Sequence variants of a minibinder against a DUF1801 domain-containing protein

The target is a DUF1801 domain-containing protein from Gammaproteobacteria, or possibly one domain of it.

Target sequence: MSNNRINSLLEDIRHQSEERYALVQALREMIASAGDDVTEEVKYGGFLFSSQRDFAGVFSYTRHVSVELSEGARLDDPHNVLEGGGKHRRHIKLQSLADIEQKQVGEYVRAAYRHQS

Starting minibinder, 78 residues: ETDQELYEEYKDELRKLMKQFLKENKKFIKESDHDLDINVKFLEFLKKKGLPSSDEAQVVAHKIFNQFDDDIDKIKKQ

Structure prediction before any mutation:
């Protein structure tokens, strides 16, 4: 069910930008690897990841890709990369593959997964 | 495929509705620091107008939303 939707959205993103496609794929793999119980679905026009509940998402925009952290407001932000001011969600904006390491995205993804487990 | 067919069918109407949404929701957009919140608000606006709210429709709406990045940035700077 969700695999057809996922592949369709990926193909659309690749048609728009090979660079954003590569970034989206790297982020999807990183988030899916946070735990054996992680599931993925297309929602809100992006990729939403859940285990006990939704904890992260990947959304492609024209000039950047955002990693959404569903309860990001509850996470420590030691590298000052979390954006947003709401009660729950925070996001990290990425423009290239290098940003994944430079902004420590993996640390925040693992923290988000642990927080909702 | 369904997403492409839906986009071609509704793109002009959705662009008109996006312009209306931006005009009617400037305060919300200016106060929002979260693109996802603006996108979700746009999806709610479309649902109130009677448009489809399926996962396919949400992808198409997101594609339309992305065409207005500059307009949204302009509102946030006002």
């Amino acid at each position: 069910m969700s695999n057809n939707r996922i592949n369709s959205l990926l193909e659309d993103i690749r048609h728009q930008s090979e660079e954003r496609y590569a970034l989206v794929q790297a982020l999807r793999e990183m988030i899916a690897s946070a735990g054996d119980d992680v599931t993925e679905e297309v929602k809100y026009g992006g990729f939403l990841f859940s285990s006990q509940r939704d904890f992260a998402g990947v959304f492609s925009y024209t000039r950047h890709v955002s990693v959404e952290l569903s309860e990001g407001a509850r996470l420590d932000d030691p590298h000052n990369v979390l954006e947003g001011g709401g009660k729950h969600r925070r996001h990290i904006k990425l423009q290239s593959l290098a940003d994944i390491e430079q902004k420590q995205v993996g640390e925040y993804v693992r923290a988000a997964y642990r927080h909702q487990s | 495929e369904t997403d492409q067919e839906l986009y071609e069918e509704y793109k002009d109407e959705l662009r008109k509705l996006m312009k209306q949404f931006l005009k009617e929701n400037k305060k919300f957009i200016k106060e929002s620091d979260h693109d996802l919140d603006i996108n979700v608000k746009f999806l709610e606006f479309l649902k109130k107008k009677g448009l489809p709210s399926s996962d396919e429709a949400q992808v198409v709406a997101h594609k339309i939303f992305n065409q207005f990045d500059d307009d949204i940035d302009k509102i946030k700077k006002q």

The site on the target includes a helix bearing Arg5, Ser8 and Asp12, a loop at Tyr44 and Gly45, the stretch from Phe59 to His64, Glu68, and a glycine-rich loop leading into Arg89, Arg90 and His91. All structures and outcomes here are computed predictions, not measurements. Each step alters the parent sequence, meaning the best design so far.

Step 1. The changes are leucine 36 to lysine and histidine 62 to tyrosine. Leu36, in binder helix 2, lies against target Tyr44, Phe59, Glu68 and Arg89; His62, in helix 3, touches target Gly45 and Tyr61 and hydrogen-bonds to the Ser60 backbone. The predicted effect on binding is strongly detrimental, and the parent sequence stays. The variant has no reliable docked position. Placing a charge in a partly aromatic patch may be costly, but the two changes cannot be separated.

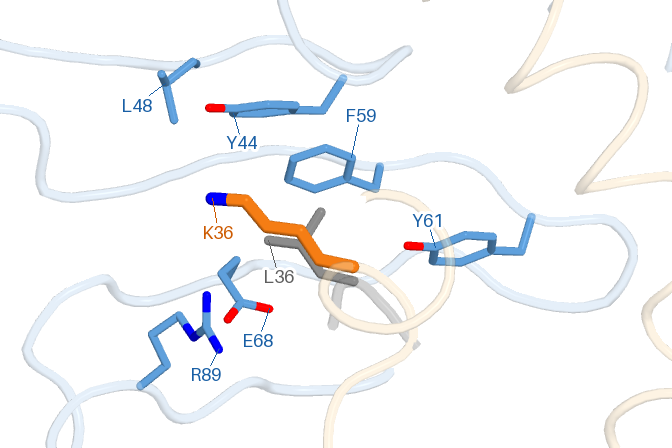
Leucine 36 to lysine near target Tyr44, Phe59, Glu68 and Arg89, with the old side chain gray, the new one orange and target residues blue. Dashes in these pictures mark polar contacts in a single prediction; only those that persist from model to model count as bonds in the text.

Step 2. Histidine 62 to tryptophan enlarges the binder ring beside target Gly45, Ser60 and Tyr61. This variant roughly matches the parent sequence in predicted binding and is not kept. Trp62 retains the backbone hydrogen bond and reaches target Leu9 and Ile13 but leaves Tyr61, so gains and losses may cancel.

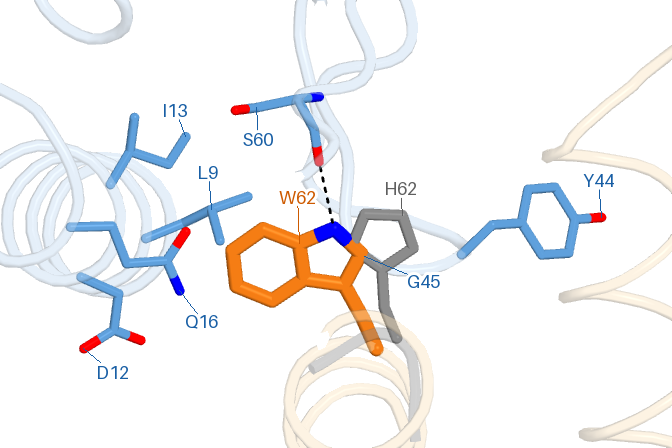
Histidine 62 to tryptophan, with target Leu9, Ile13, Gly45 and Ser60.

Step 3. Aspartate 37 to proline, in helix 2, comes with aspartate 70 to glutamate, in helix 3. The aspartates form salt bridges with target Arg89 and Arg63, respectively. Following these changes, the binder is predicted to bind more weakly, and both are dropped. The modelled placement is too uncertain to assign contacts. Proline removes a charge and can disturb a helix, a plausible cause that this pair does not isolate.

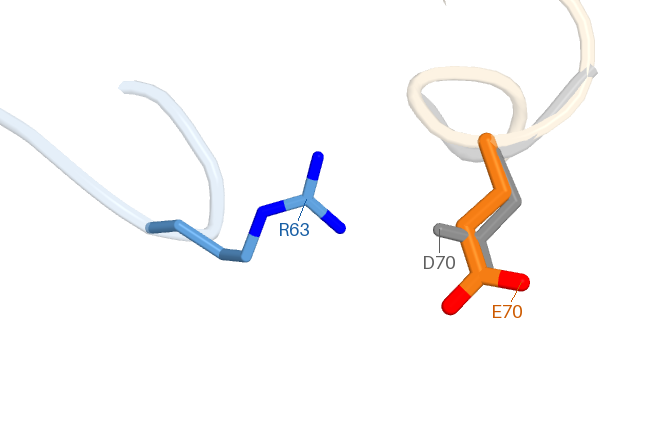
Aspartate 70 to glutamate, with target Arg63.

Step 4. Glutamate 56 to tryptophan replaces a helix 3 residue resting against target Arg5. The change leaves the binder's predicted hold about as it was, so the parent sequence stands. Trp56 also rests on that arginine, while binder Asp55 gains packing and a salt bridge with it, perhaps compensating for the removed acid.

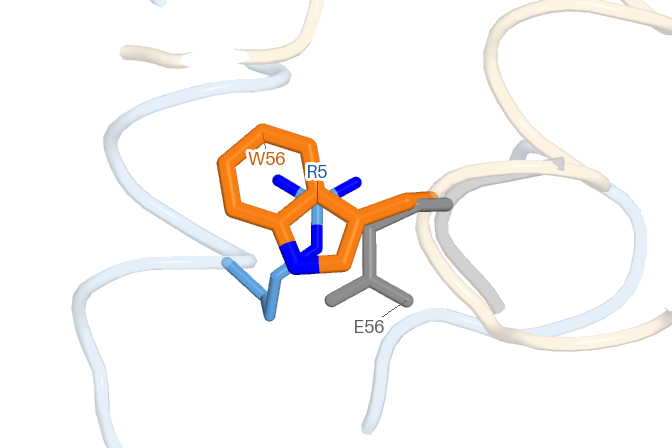
Glutamate 56 to tryptophan, with target Arg5.

Step 5. Histidine 62 to lysine puts a flexible, positive side chain where the ring meets target Gly45, Tyr61 and the Ser60 backbone. In the prediction, this mutant looks like a large improvement, and it becomes the parent sequence. Lys62 keeps the same contacts, and binder Asp69 gains a hydrogen bond to the target Thr62 backbone. A slimmer chain may let helix 3 settle better, though the contacts hardly explain so large a gain.

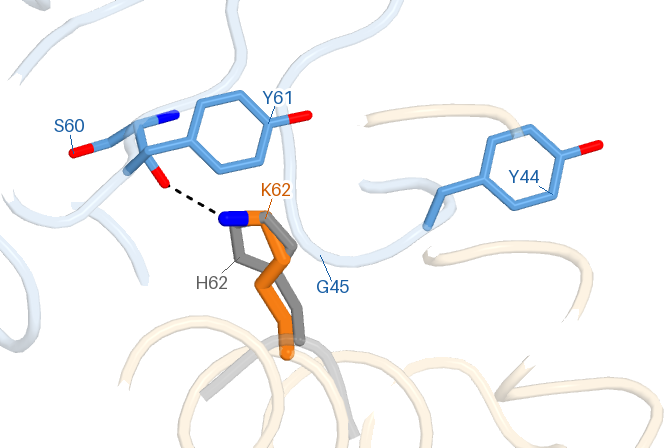
Histidine 62 to lysine, with target Gly45, Ser60 and Tyr61.

Step 6. Glutamine 58 to asparagine shortens a helix 3 side chain that lies against target Tyr44 and hydrogen-bonds to its backbone. The computed effect on binding is detrimental, and Gln58 stays. Asn58 only grazes target Gly45, and binder Leu36 loses its Tyr44 contact, although binder Asp55 gains a salt bridge to target Lys43. The amide probably needs glutamine's extra carbon to reach the backbone.

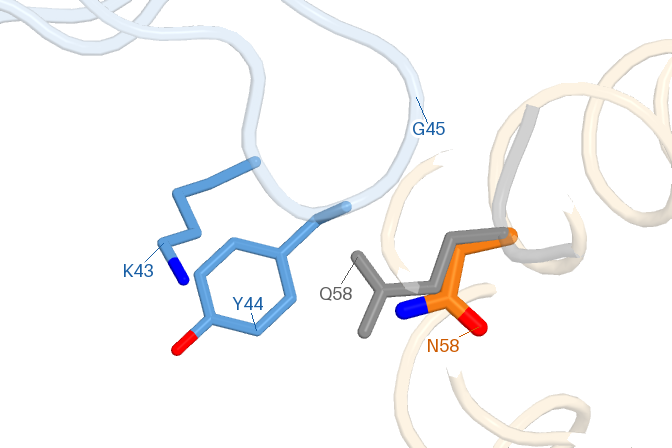
Glutamine 58 to asparagine, with target Lys43, Tyr44 and Gly45.

Step 7. Aspartate 55 to alanine trims a helix 3 residue that now only brushes target Arg5 and Val42. The binder carrying it outperforms the parent sequence in predicted binding and takes its place. Ala55 sits against target Arg5. A methyl group may fit beside the arginine more easily than a poorly engaged carboxylate, and alanine also favors helices.

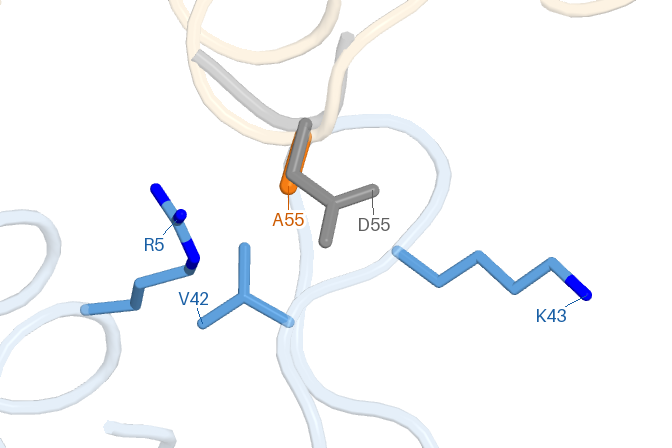
Aspartate 55 to alanine, with target Arg5, Val42 and Lys43.

Step 8. Phenylalanine 65 to valine, in helix 3, replaces a ring packed against target Tyr61. Following this change, the binder is expected to bind far more weakly, and Phe65 is retained. Val65 makes no consistent target contact. Binder Lys62 gains target Phe59, but binder Asp33 and His34 lose contacts at target Gly84, Gly85 and Arg89. Valine seems too short to reach the tyrosine, and the binder may shift as a result.

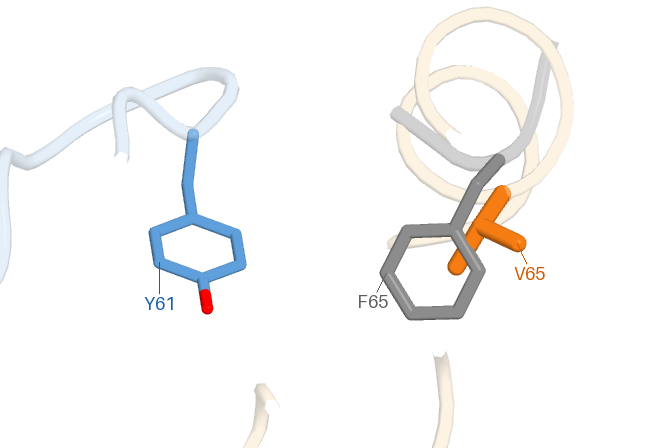
Phenylalanine 65 to valine, with target Tyr61.

Step 9. Valine 40 to lysine alters a helix 2 contact with target Tyr44. It leaves the modelled grip essentially unchanged and is not carried forward. Lys40 still lies against the tyrosine but brings its positive charge near target Arg89. Its hydrocarbon stem presumably stands in for valine, with little net cost from repulsion.

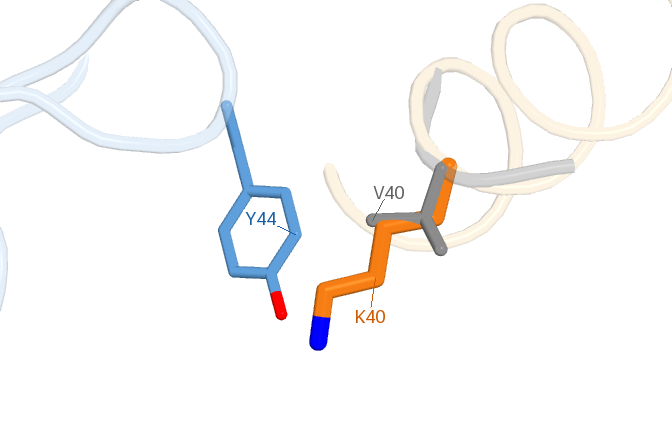
Valine 40 to lysine, with target Tyr44.

Step 10. Aspartate 37 to glutamate lengthens the binder acid paired with target Arg89. For predicted binding, this mutant looks like a wash, and the parent sequence stays. Glu37 keeps the salt bridge and adds packing. Binder His34, Asp35 and Leu36 gain contacts with target Glu68, His64 and Arg89, respectively, while binder Asp33 loses target Gly84 and Gly85. The exchange appears to be roughly even.

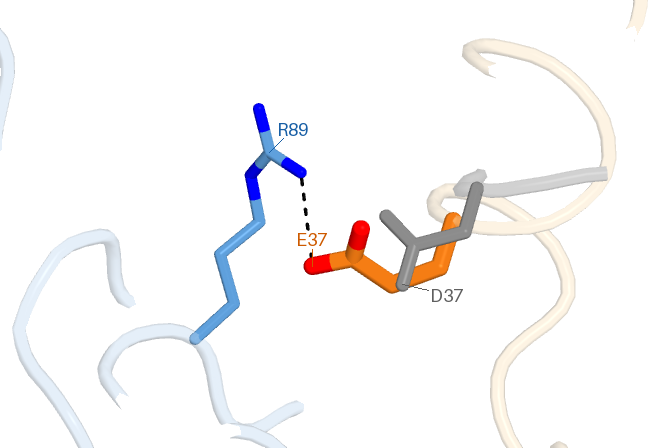
Aspartate 37 to glutamate, with target Arg89.

Step 11. Alanine 55 to leucine enlarges the binder side chain against target Arg5. The predicted effect on binding is strongly detrimental, so Ala55 stays. Leu55 still touches the arginine, and binder His34 loses a hydrogen bond to target Arg89. These contacts do not account for the size of the drop; the position may simply have little room.

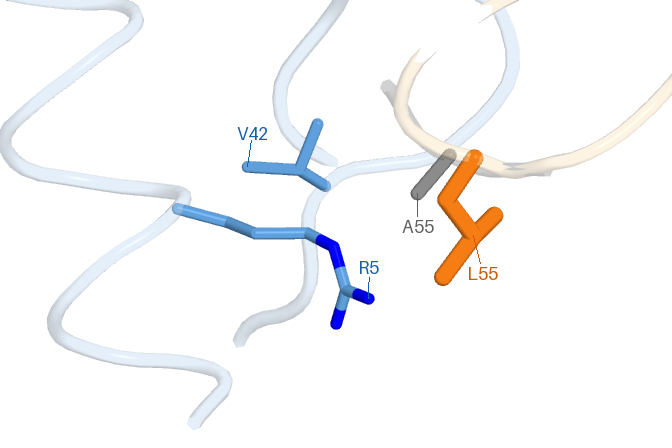
Alanine 55 to leucine, with target Arg5 and Val42.

Step 12. Histidine 34 to tyrosine comes with alanine 55 to tryptophan. From a binder loop, His34 nestles against target Gly84 and Arg89 through His91, hydrogen-bonding to Glu68, Arg89, His91 and the Gly85 and Arg89 backbones; binder Ala55 touches target Arg5. This variant falls far below the parent sequence in predicted binding and is discarded. Tyr34 keeps the packing but bonds only to the target Gly86 and Arg89 backbones, and Trp55 touches target Arg5 and Ser8. Binder Asp33 loses packing with target Gly85, and binder Asp69 a bond to target Thr62. Lost hydrogen bonds, crowding at position 55, or both could be responsible.

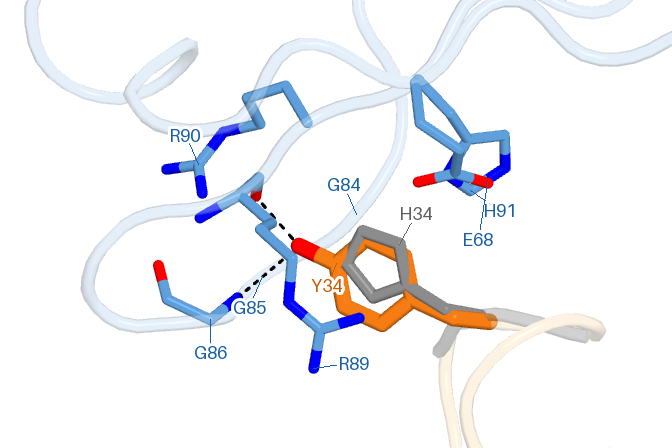
Histidine 34 to tyrosine, with target Glu68, Gly84, Gly86, Arg89 and His91.

Step 13. Glutamate 56 to aspartate shortens a binder acid that both leans on target Arg5 and forms a salt bridge with it. Following the change, predicted binding is about as strong as before, and Glu56 stays. Asp56 keeps the bridge without the packing, which suggests that this packing adds little. Binder His34 loses its side-chain hydrogen bond to target Arg89 at no evident cost.

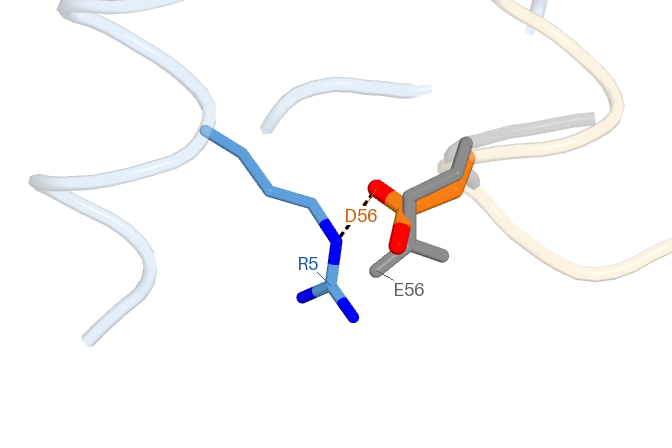
Glutamate 56 to aspartate, with target Arg5.

Step 14. Histidine 34 to phenylalanine replaces the binder ring that hydrogen-bonds to target Glu68, Gly85, Arg89 and His91. It leaves the predicted hold far looser and is rejected. Phe34 still lies against target Gly84 and Arg89 through His91 but makes no hydrogen bonds, and binder Asp33 loses packing with target Gly85. As with tyrosine, aromatic bulk seems a poor substitute for histidine's smaller ring and its nitrogens.

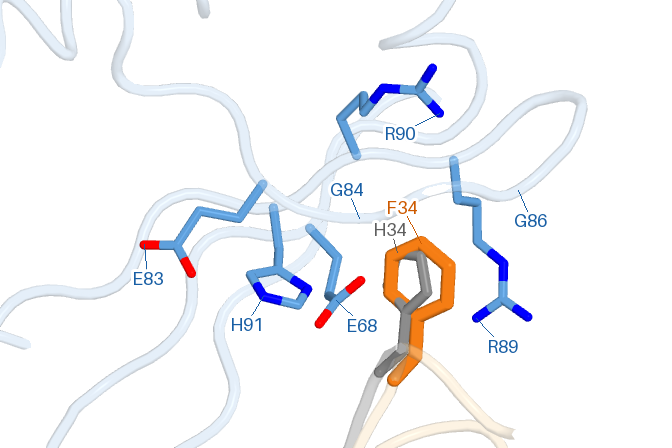
Histidine 34 to phenylalanine, with target Glu68, Gly84, Arg89 and His91.

Step 15. Aspartate 3 to leucine, in helix 1, replaces an acid that hydrogen-bonds to target Ser8 and sits near target Asp12. As modelled, this mutant looks like an improvement, and it becomes the parent sequence. Leu3 rests against the serine. Relief of repulsion between the two aspartates may outweigh the lost hydrogen bonds, which include those from binder Asp33 and His34 to target Gly85 and Arg89.

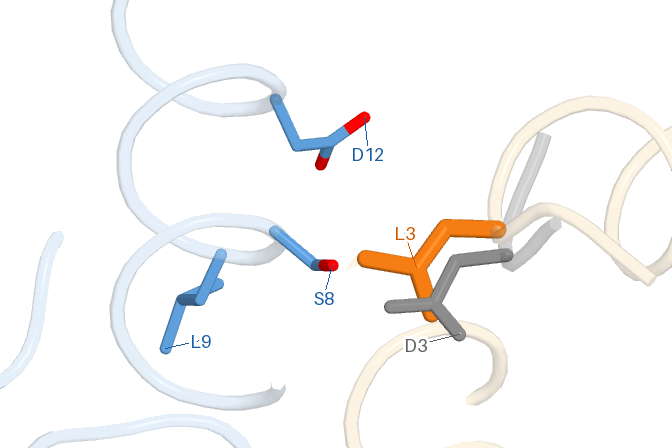
Aspartate 3 to leucine, with target Ser8, Leu9 and Asp12.

Step 16. Aspartate 35 to leucine, in helix 2, comes with aspartate 69 to glutamate, in helix 3. The first aspartate touches target Tyr61, and the second hydrogen-bonds to target Thr62. The predicted effect on binding is favorable, and both changes enter the parent sequence. Leu35 lies against the tyrosine, while Glu69 touches both target residues and bonds to the threonine's side chain and backbone. Binder Asp33 regains its bond to the target Gly85 backbone. Better nonpolar cover for the tyrosine may help, but neither change can be credited alone.

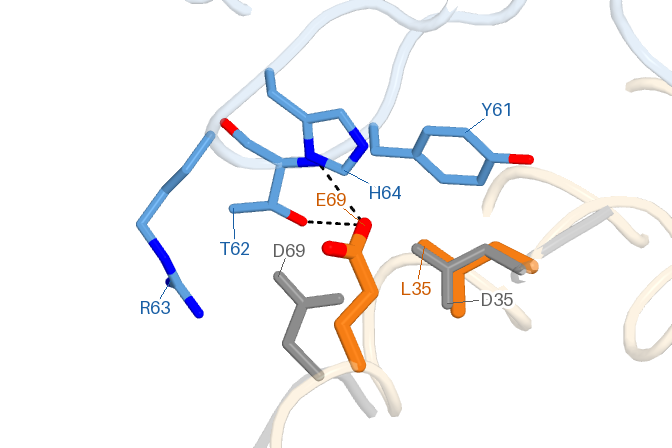
Aspartate 69 to glutamate and aspartate 35 to leucine, with target Tyr61 and Thr62.

Step 17. Glutamate 56 to aspartate recurs in the new parent sequence, where Glu56 still packs and pairs with target Arg5. The variant roughly equals the parent sequence in computed binding and is not kept. Asp56 again retains only the salt bridge, so either acid appears to serve.

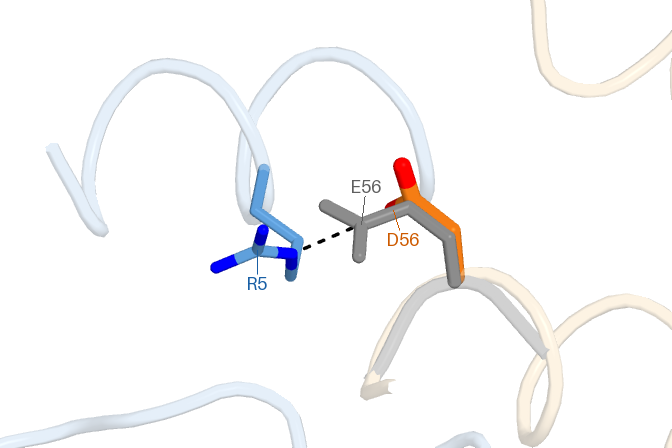
Glutamate 56 to aspartate, beside target Arg5.

Step 18. The changes are glutamine 58 to tyrosine and glutamate 69 to glutamine. Binder Gln58 touches target Tyr44 and bonds to its backbone; binder Glu69 touches target Tyr61 and Thr62 and bonds to the latter. Following these changes, the binder is predicted to bind far more weakly, and the parent sequence stands. Tyr58 and Gln69 touch target Tyr44 and Thr62, respectively, without hydrogen bonds, and binder Leu36 loses its Tyr44 contact. The missing bonds are a likely cause, though each change's share is unknown.

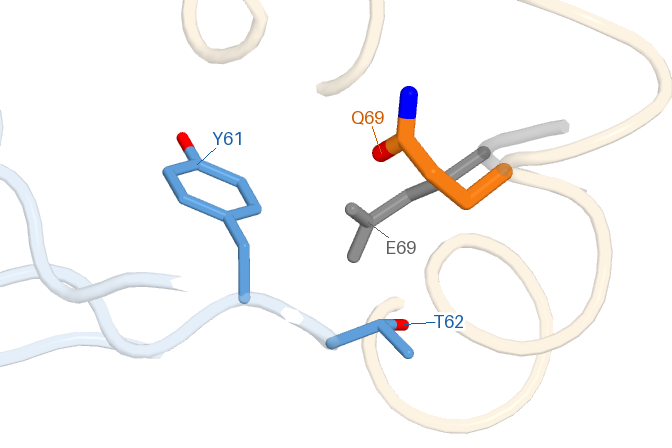
Glutamate 69 to glutamine, with target Tyr61 and Thr62.

The best design is the one from step 16, which differs from the start by Leu3, Leu35, Ala55, Lys62 and Glu69. Its predicted binding is far better than the starting design's, and its interface is modelled with confidence.

Final sequence: ETLQELYEEYKDELRKLMKQFLKENKKFIKESDHLLDINVKFLEFLKKKGLPSSAEAQVVAKKIFNQFEDDIDKIKKQ

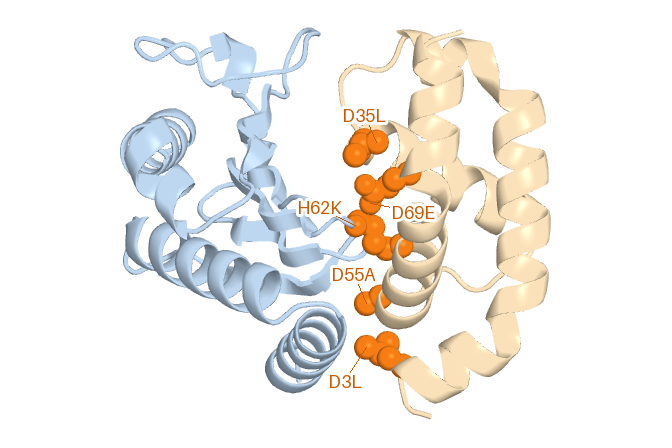
The final complex, with the target pale blue, the binder pale orange and side chains that differ from the start as orange spheres.

The predictions favor a binder that packs around target Tyr44 and Tyr61 while hydrogen-bonding to the nearby backbone. Binder Leu36, Val40, Leu43 and Gln58 cover the first tyrosine, and Leu35, Lys62, Phe65, Asn66 and Glu69 surround the second. Single changes most clearly support lysine at 62, a large aromatic side chain at 65, glutamine's reach at 58, and a hydrogen-bonding histidine at 34 against the target's glycine-rich loop. Facing the target helix, they favor a small residue at 55 and leucine over an acid at 3. Binder Leu35 and Glu69 are supported as a pair.

Binder positions 40 and 56 tolerate the substitutions tried, and 37 accepts either acid. The predictions argue against bulk at 55, shortening at 58 or 65, and phenylalanine at 34. Lysine at 36, proline at 37, glutamine at 69 and tyrosine at 34, 58 or 62 also warrant caution, although each appears only alongside another change.